Designing a minibinder against a DUF503 protein

The target is a DUF503 domain-containing protein from Phycisphaerales, and the sequence here may be just one domain of it.

Target sequence: MVIGVLQFEILIPGAESLKDKRRVIASLKDRLHREHMVSVAEVASQDNPRLARLGLALVATDGKRAGQVLDQISAKLRNIREGQLGDMSRTIIHGDGGDAPEPNPADLDTGLLEQEMQARALRADHS

The site is the face of a largely hydrophobic beta sheet, together with neighbouring loops and helices that carry several charged side chains. The binder is an 89-residue, three-helix protein.

Starting binder: SSLDDRKELRLFYMMARILEEANEIVEKEDDEEILVAFLEAFLEKLEELYNEFMKIGGGSDYAEVFKVIYAAVKDTLEDYAKRAKKRRR

Predicted complex (target, then binder):
């Protein structure tokens, strides 16, 4: 399992307000979520209506798959019509498998995370 | 390869697990109250991971990437929880 990360800027010269920017960003986020199952958020420049600094994250089986999806997203970003792509950078983080820290199945906290989630759900009374 | 690097990598891995499990549970869980409880627990865990990372790695080269992933995962979990609450009707 790997995490693909993309950081990028969108210039929106036609935006006259934060509401205009929010509409552009929401449309882009919705498209990217629908087409690639990726998580997107504005990470900086929230008070600038003409500049959005965005972050994107995805989970993939391996680095090759993550890279393919990030390439597809990058191509879409270069062709957006509501703005102009600025700086862009990508990172792939290997959480397991090739470069994982000394993994112990019991210590990977998969069981701890699942126990916490199950305990919380049971407290909500699931009748 | 340092001890701090190992702890940082574990925190990235746990965020990825949260996102992966959230994506699975929104597709599989039909009970909206249970779904919301899971998503709220994921959000609480995500905040714990963020706080832990800022204590051990806030000044590291990975801090910006961690914050990007955190922001993206948090936005997704909040959106899923909002949609699940609308499904209760």
């Amino acid at each position: 399992m790997v995490i693909g990360v993309l950081q990028f800027e969108i210039l929106i010269p036609g935006a006259e307000s934060l509401k205009d920017k929010r509409r552009v960003i929401a449309s882009l986020k919705d498209r990217l979520h629908r087409e690639h199952m990726v998580s997107v958020a504005e990470v900086a420049s929230q008070d600038n209506p003409r500049l959005a600094r965005l972050g994107l994250a995805l989970v993939a089986t391996d680095g090759k798959r993550a890279g393919q999806v990030l390439d597809q997203i990058s191509a879409k970003l270069r062709n957006i019509r509501e703005g102009q792509l600025g700086d862009m950078s990508r990172t792939i983080i290997h959480g397991d498998g090739g470069d994982a820290p000394e993994p112990n199945p019991a210590d990977l906290d998969t069981g701890l995370l699942e126990q916490e989630m199950q305990a919380r759900a049971l407290r909500a009374d699931h009748s | 390869s340092s001890l701090d690097d190992r702890k940082e990598l574990r925190l990235f891995y746990m965020m990825a697990r949260i996102l992966e499990e959230a994506n699975e549970i929104v597709e599989k869980e039909d009970d909206e109250e249970i779904l919301v409880a899971f998503l709220e627990a994921f959000l609480e865990k995500l905040e714990e991971l963020y706080n832990e990372f800022m204590k051990i790695g806030g000044g590291s080269d990975y801090a910006e990437v961690f914050k990007v992933i955190y922001a993206a995962v948090k936005d997704t979990l909040e959106d899923y929880a909002k949609r699940a609450k609308k499904r209760r009707r």

Every structure and outcome here is a computational prediction, and nothing is measured at the bench. Each mutant is made from the incumbent, the best design so far, and compared with it. Edits are always to the binder.

1. What does leucine in place of Ala71 do? Prediction: the mutant outperforms the starting design in silico. On the third helix, the alanine only grazes the target's Ala41 and Val43, whereas leucine rests against Val43. The longer hydrophobic side chain probably fills spare room above the sheet. This mutant becomes the incumbent.

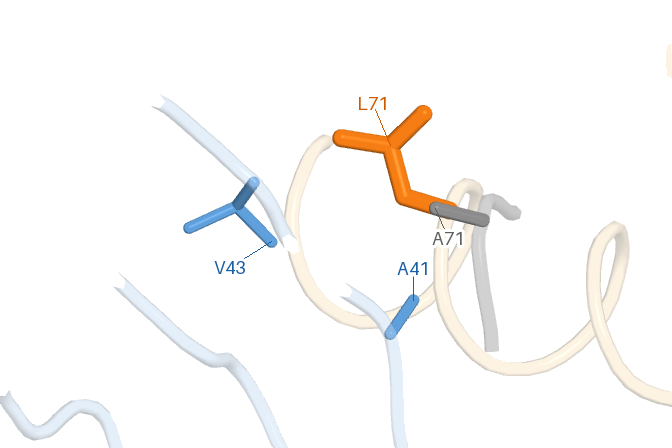
Leucine in place of Ala71 near target Ala41 and Val43, with the old side chain gray, the new one orange and target residues blue. The close-ups each come from a single predicted structure, whose polar contacts are dashed; the text goes by what most predictions agree on, which may be fewer bonds.

2. What about asparagine in place of Arg10, threonine in place of Tyr13 and glutamate in place of Asp75? Prediction: this scores below the incumbent. Tyr13, on the first helix, lies against the target's Met1 and Gly95 and hydrogen-bonds to their backbone; threonine only brushes Gly95. Asn10 adds little, and Glu75 keeps the salt bridge to target Lys29. Lost packing at position 13 is a plausible cause, though it is not isolated.

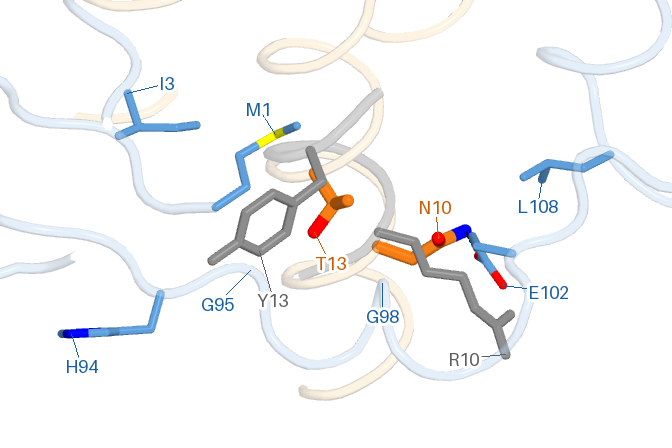
Threonine in place of Tyr13 and asparagine in place of Arg10, with target Met1, Gly95 and Leu108.

3. How do leucine in place of Val68 and methionine in place of Tyr80 fare? Prediction: the pair underperforms badly in silico, with no reliable placement on the target. Both sit on the third helix, where Val68 nestles against the target's Val5, Gln7 and Gly55, and Tyr80 hardly reaches target His33. Leucine may crowd the sheet, but either edit could be responsible.

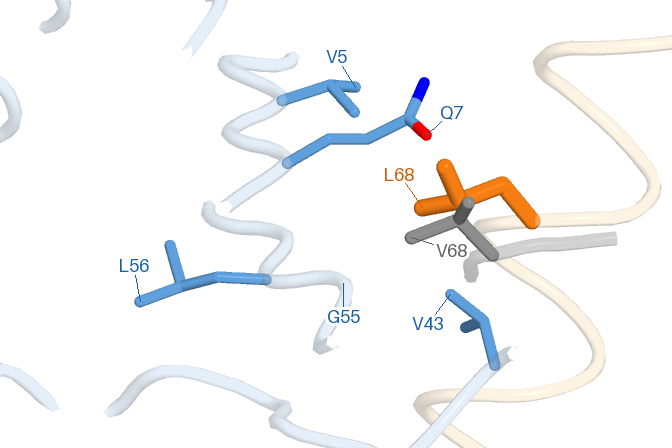
Leucine in place of Val68, with target Val5, Gln7 and Gly55.

4. What comes of valine in place of Tyr13, tyrosine in place of Phe42 and methionine in place of Val65? Prediction: the mutant scores above the incumbent. Val13 gives up the tyrosine's hydrogen bonds but, unlike the similarly sized threonine, stays against target Met1 and Gly95, suggesting that nonpolar contact is enough here. On the second helix, Tyr42 meets target Met117, where phenylalanine had no lasting partner. Met65 retains contact with target Val5 and Thr91. The credit cannot be divided, and all three edits carry forward.

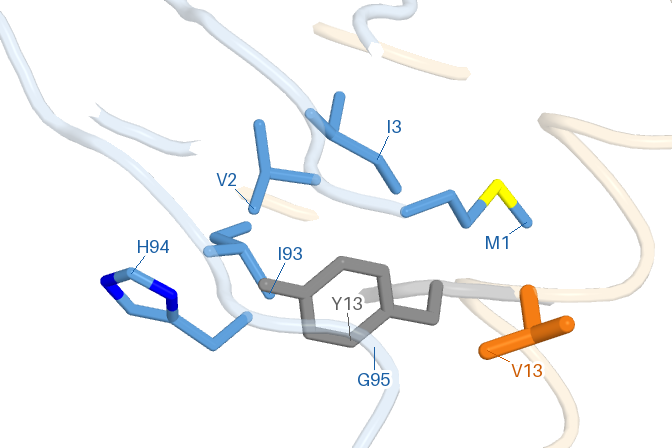
Valine in place of Tyr13, with target Met1, Ile3 and Gly95.

5. What happens with leucine in place of Ala16 and tryptophan in place of Arg17? Prediction: the result falls far below the incumbent, and no dependable complex emerges. Ala16 fits among the target's Met1, Ile3 and Val59, while Arg17 leans on target Met1 and Thr110. Extra bulk at either spot could hold the first helix off the surface.

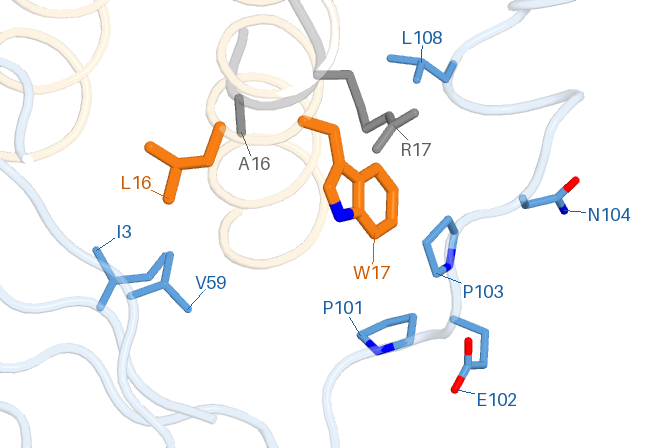
Leucine in place of Ala16 and tryptophan in place of Arg17, with target Ile3, Val59 and Leu108.

6. What is the effect of histidine in place of Leu19? Prediction: it underperforms the incumbent in silico. The first-helix leucine only skims target Ser39 and Val59. Histidine contacts both, reaches target Val38 and hydrogen-bonds to Ser39, although the binder's Glu20 leaves target Val59. The position looks better connected, so the contacts do not readily explain the drop.

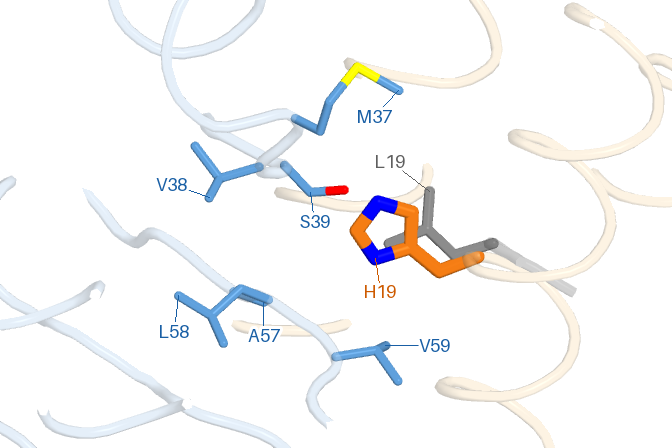
Histidine in place of Leu19, with target Val38, Ser39 and Val59.

7. And histidine in place of Leu19 with leucine in place of Glu20 and lysine in place of Arg83? Prediction: this mutant scores far below the incumbent. His19 hydrogen-bonds to the side chain and backbone of target Ser39, Leu20 keeps the contact with target Val59, and Lys83 preserves the salt bridge to target Asp30. The binder's Thr76 trades its bond to target Ser39 for others nearby. One or both added edits seem to deepen the loss, for reasons the contacts leave unclear.

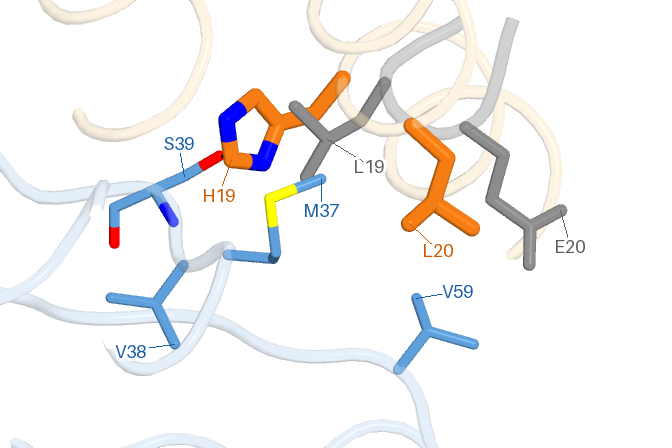
Histidine in place of Leu19 and leucine in place of Glu20, with target Val38, Ser39 and Val59.

8. How about aspartate in place of Arg10 and glutamine in place of Ala41? Prediction: the incumbent outperforms this mutant in silico. Position 10 has no persistent partner either way. The binder's Ala41, on the second helix, sits against target Arg120; glutamine loses that contact, and the binder moves on the target. A small side chain may let these helices approach closely, though the charge reversal at 10 could also matter.

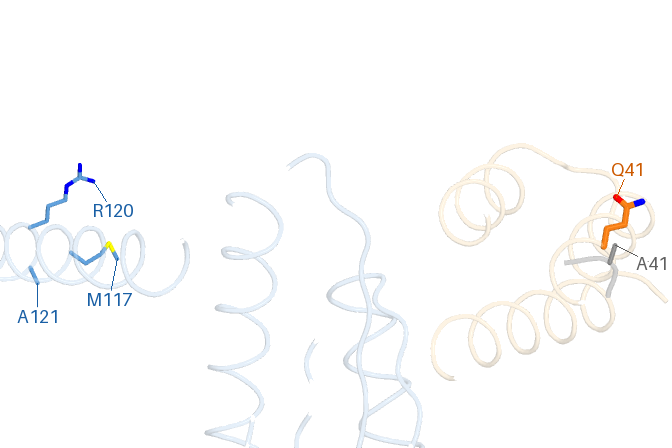
Glutamine in place of the binder's Ala41, with target Met117, Arg120 and Ala121.

9. What follows from threonine in place of Leu19, methionine in place of Leu71 and glycine in place of Ala72? Prediction: a score far below the incumbent's, without a trustworthy binding arrangement. Leu19 makes only light contact, but Leu71 covers target Val43 and Ala72 meets target Ser39 and Val40. Glycine removes a methyl group and tends to loosen helices, making it one suspect among the three.

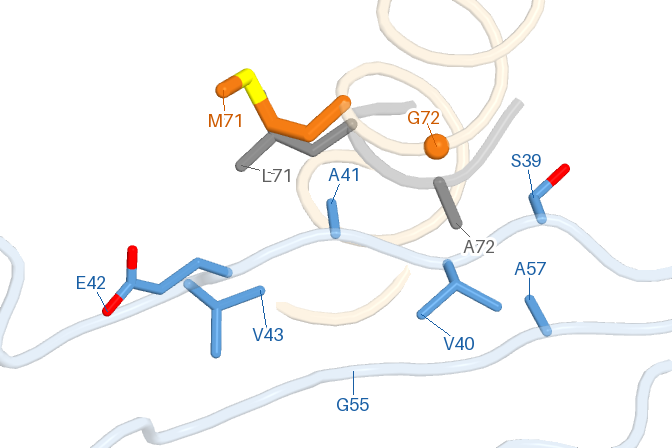
Glycine in place of Ala72 and methionine in place of Leu71, with target Ser39, Val40 and Val43.

10. What does histidine in place of Leu19 do alongside histidine in place of Asn23? Prediction: the pair outperforms the incumbent in silico. One helical turn beyond position 19, Asn23 scarcely reaches target Met37. His23 lies against it and hydrogen-bonds to target Ser39 and the Val38 backbone, while His19 bonds to Ser39 and the Met37 backbone. Since His19 alone scores lower, adding His23 makes the difference, perhaps by satisfying more polar groups along this strand. His23 is not tested alone. Both edits carry forward.

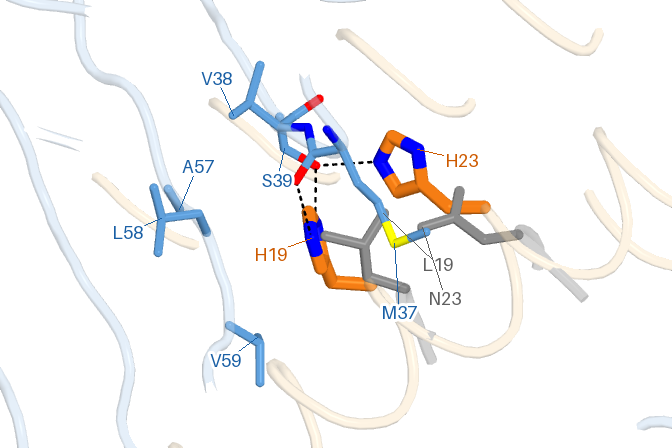
Histidines in place of Leu19 and Asn23, with target Met37, Val38 and Ser39.

11. Where do leucine in place of Ala16 and proline in place of Glu20 lead? Prediction: the mutant underperforms by a wide margin in silico. Leu16 reaches target Ala57 and Leu58 but leaves Met1. Pro20 loses the contact with target Val59, and the binder's His23 loses its bond to the target's Val38 backbone. Proline probably distorts the first helix, though leucine at 16 also features in mutant 5 and may share the blame.

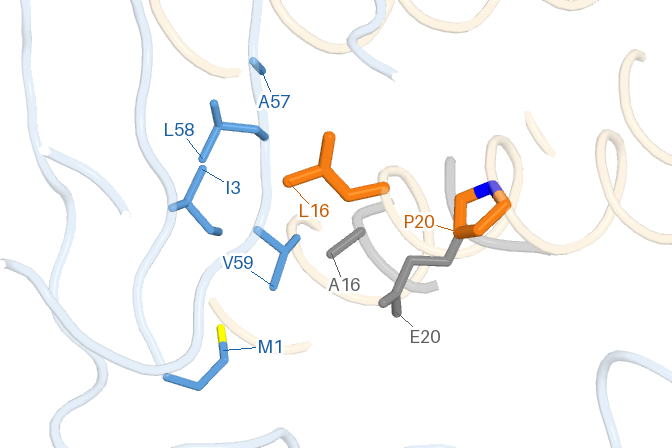
Leucine in place of Ala16 and proline in place of Glu20, with target Met1, Ile3 and Val59.

12. What changes with asparagine in place of Glu64? Prediction: it scores about level with the incumbent, which stays. The third-helix glutamate just grazes target Gln7. In a rearranged complex, asparagine touches target Leu113 and hydrogen-bonds to the Leu108 backbone, while the binder's Arg17 and Ala37 lose contacts. Gains and losses may cancel.

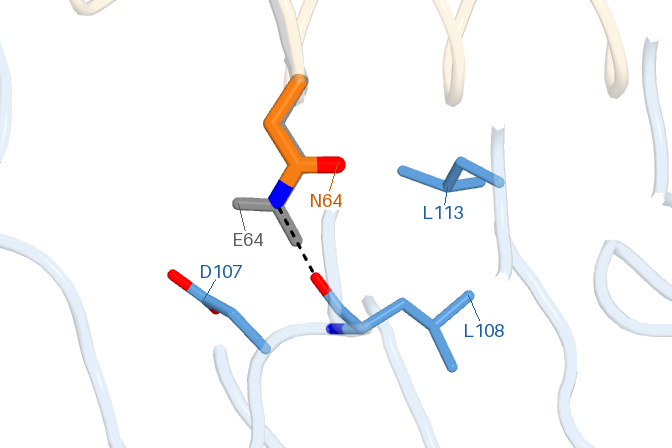
Asparagine in place of Glu64 near target Leu108 and Leu113, with the old binder laid onto the new pose.

13. What about glutamine in place of Glu33 and serine in place of Asp75? Prediction: the two designs perform much alike in silico, and neither edit is kept. Gln33 removes a negative charge near target Asp125. Ser75 swaps the salt bridge to target Lys29 for a hydrogen bond, and the binder's Asp79 takes over the charge pairing, which may cushion the change.

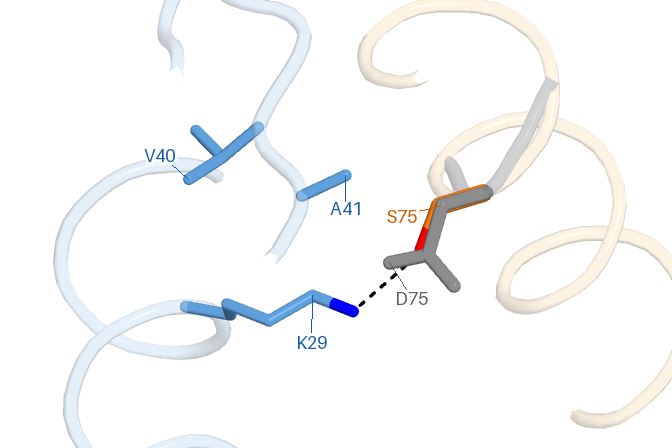
Serine in place of Asp75, with target Lys29, Val40 and Ala41.

14. How does leucine in place of Thr76 fare? Prediction: it scores far below the incumbent. This third-helix threonine hydrogen-bonds to target His33 and the Val40 backbone, and touches Ser39. Leucine retains only the Ser39 contact, and parts of the first helix lose contacts too. This single edit suggests that the spot needs a small side chain with a hydrogen-bonding group.

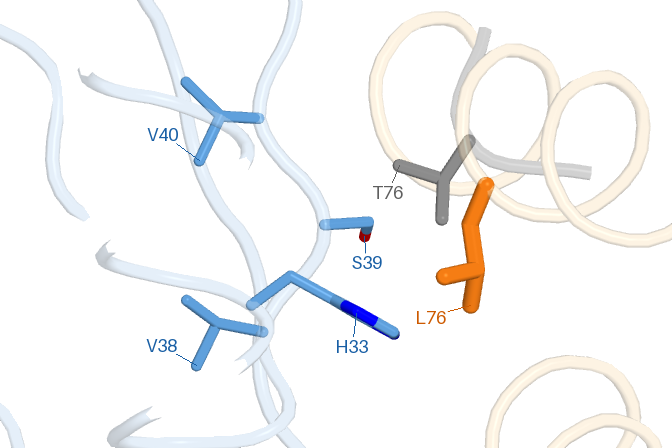
Leucine in place of Thr76, with target His33, Ser39 and Val40.

15. What results from isoleucine in place of Phe38, asparagine in place of Lys45 and tyrosine in place of Ala72? Prediction: the mutant heavily underperforms in silico, and its position on the target is uncertain. In the incumbent, Phe38 rests on target Gln118 and Ala121, and Lys45 pairs with target Glu116. Ala72 sits close to target Ser39 and Val40, probably leaving little room for a ring. Any of the three edits could contribute.

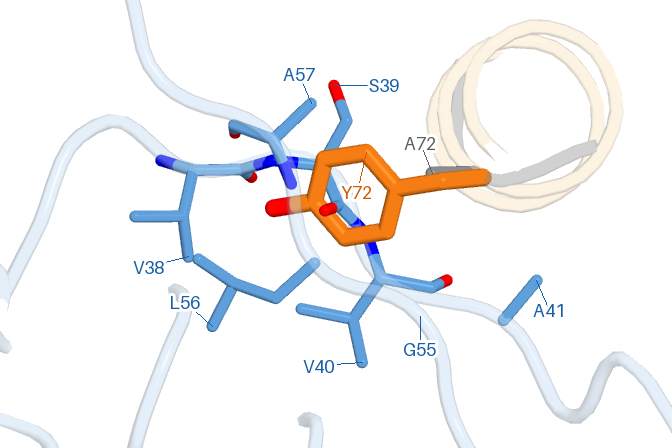
Tyrosine in place of Ala72 near target Ser39 and Val40, with the mutant laid onto the earlier design's pose.

16. What does glutamine in place of Arg10 do? Prediction: the score is essentially unchanged, so arginine stays. In this incumbent, Arg10 forms a salt bridge with target Asp109, while glutamine touches target Leu108 instead. That bridge appears dispensable.

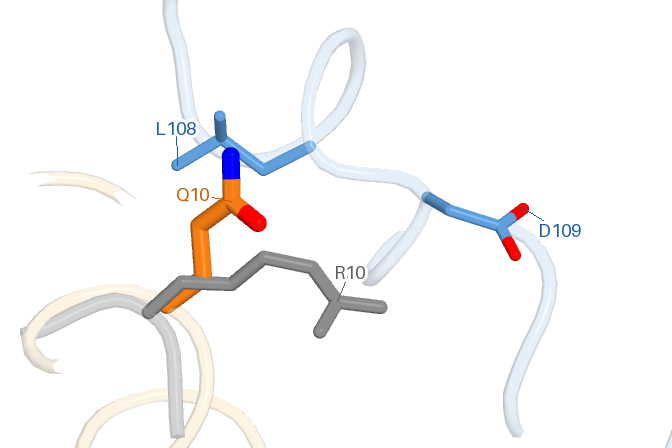
Glutamine in place of Arg10, with target Leu108 and Asp109.

17. And glutamate in place of Arg6 with aspartate in place of Leu9? Prediction: the mutant roughly ties the incumbent in silico and is not adopted. Position 6 has no stable target contact in either form, and Asp9 loses the leucine's contact with target Gly95. This end of the first helix seems to contribute little.

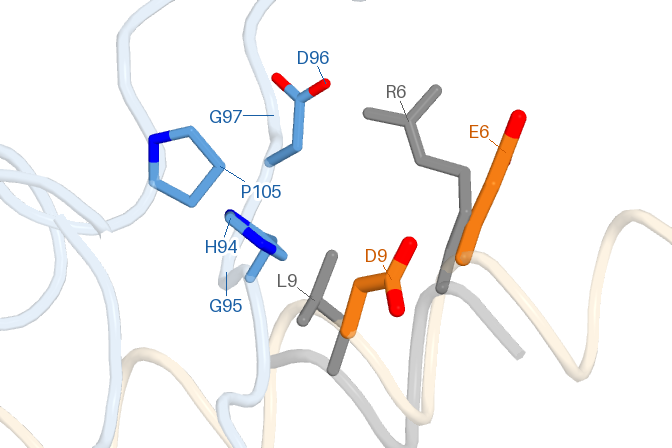
Glutamate in place of Arg6 and aspartate in place of Leu9, with target His94, Gly95 and Asp96.

The best design overall is mutant 10, which scores far above the start and has a confidently predicted interface. It carries Val13, His19, His23, Tyr42, Met65 and Leu71.

Final binder: SSLDDRKELRLFVMMARIHEEAHEIVEKEDDEEILVAFLEAYLEKLEELYNEFMKIGGGSDYAEMFKVIYLAVKDTLEDYAKRAKKRRR

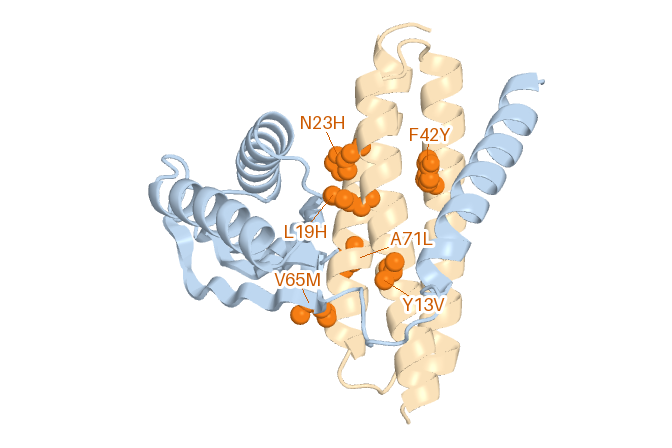
The final complex, with the target pale blue, the binder pale orange and side chains that differ from the start as orange spheres.

So what does this target want? The predictions favor hydrophobic cover for its sheet and nearby loops: the binder's Leu71 on target Val43, Met65 and Ile69 around target Val5, and Phe12 and Val13 near target Ile3 and Met1. Of these, only Leu71 is tested singly. Binder positions 16, 41, 68 and 72 seem best left as alanine or, at 68, valine, although the evidence comes from combined edits.

Around target residues 33 to 40, the predictions favor hydrogen bonding, from the binder's Thr76 and from His19 accompanied by His23. Against the target helix bearing Glu116, Met117 and Arg120, the modelled interface uses the binder's aromatic Phe38 and Tyr42, with Glu44, Lys45 and Glu48 supplying salt bridges. Binder positions 6, 9, 33, 64 and 75 tolerate some substitutions, and position 10 accepts glutamine.

The predictions argue against leucine at 76 and against His19 without its partner. More tentatively, they disfavor added bulk at the tight positions and proline or glycine within the contacting helices.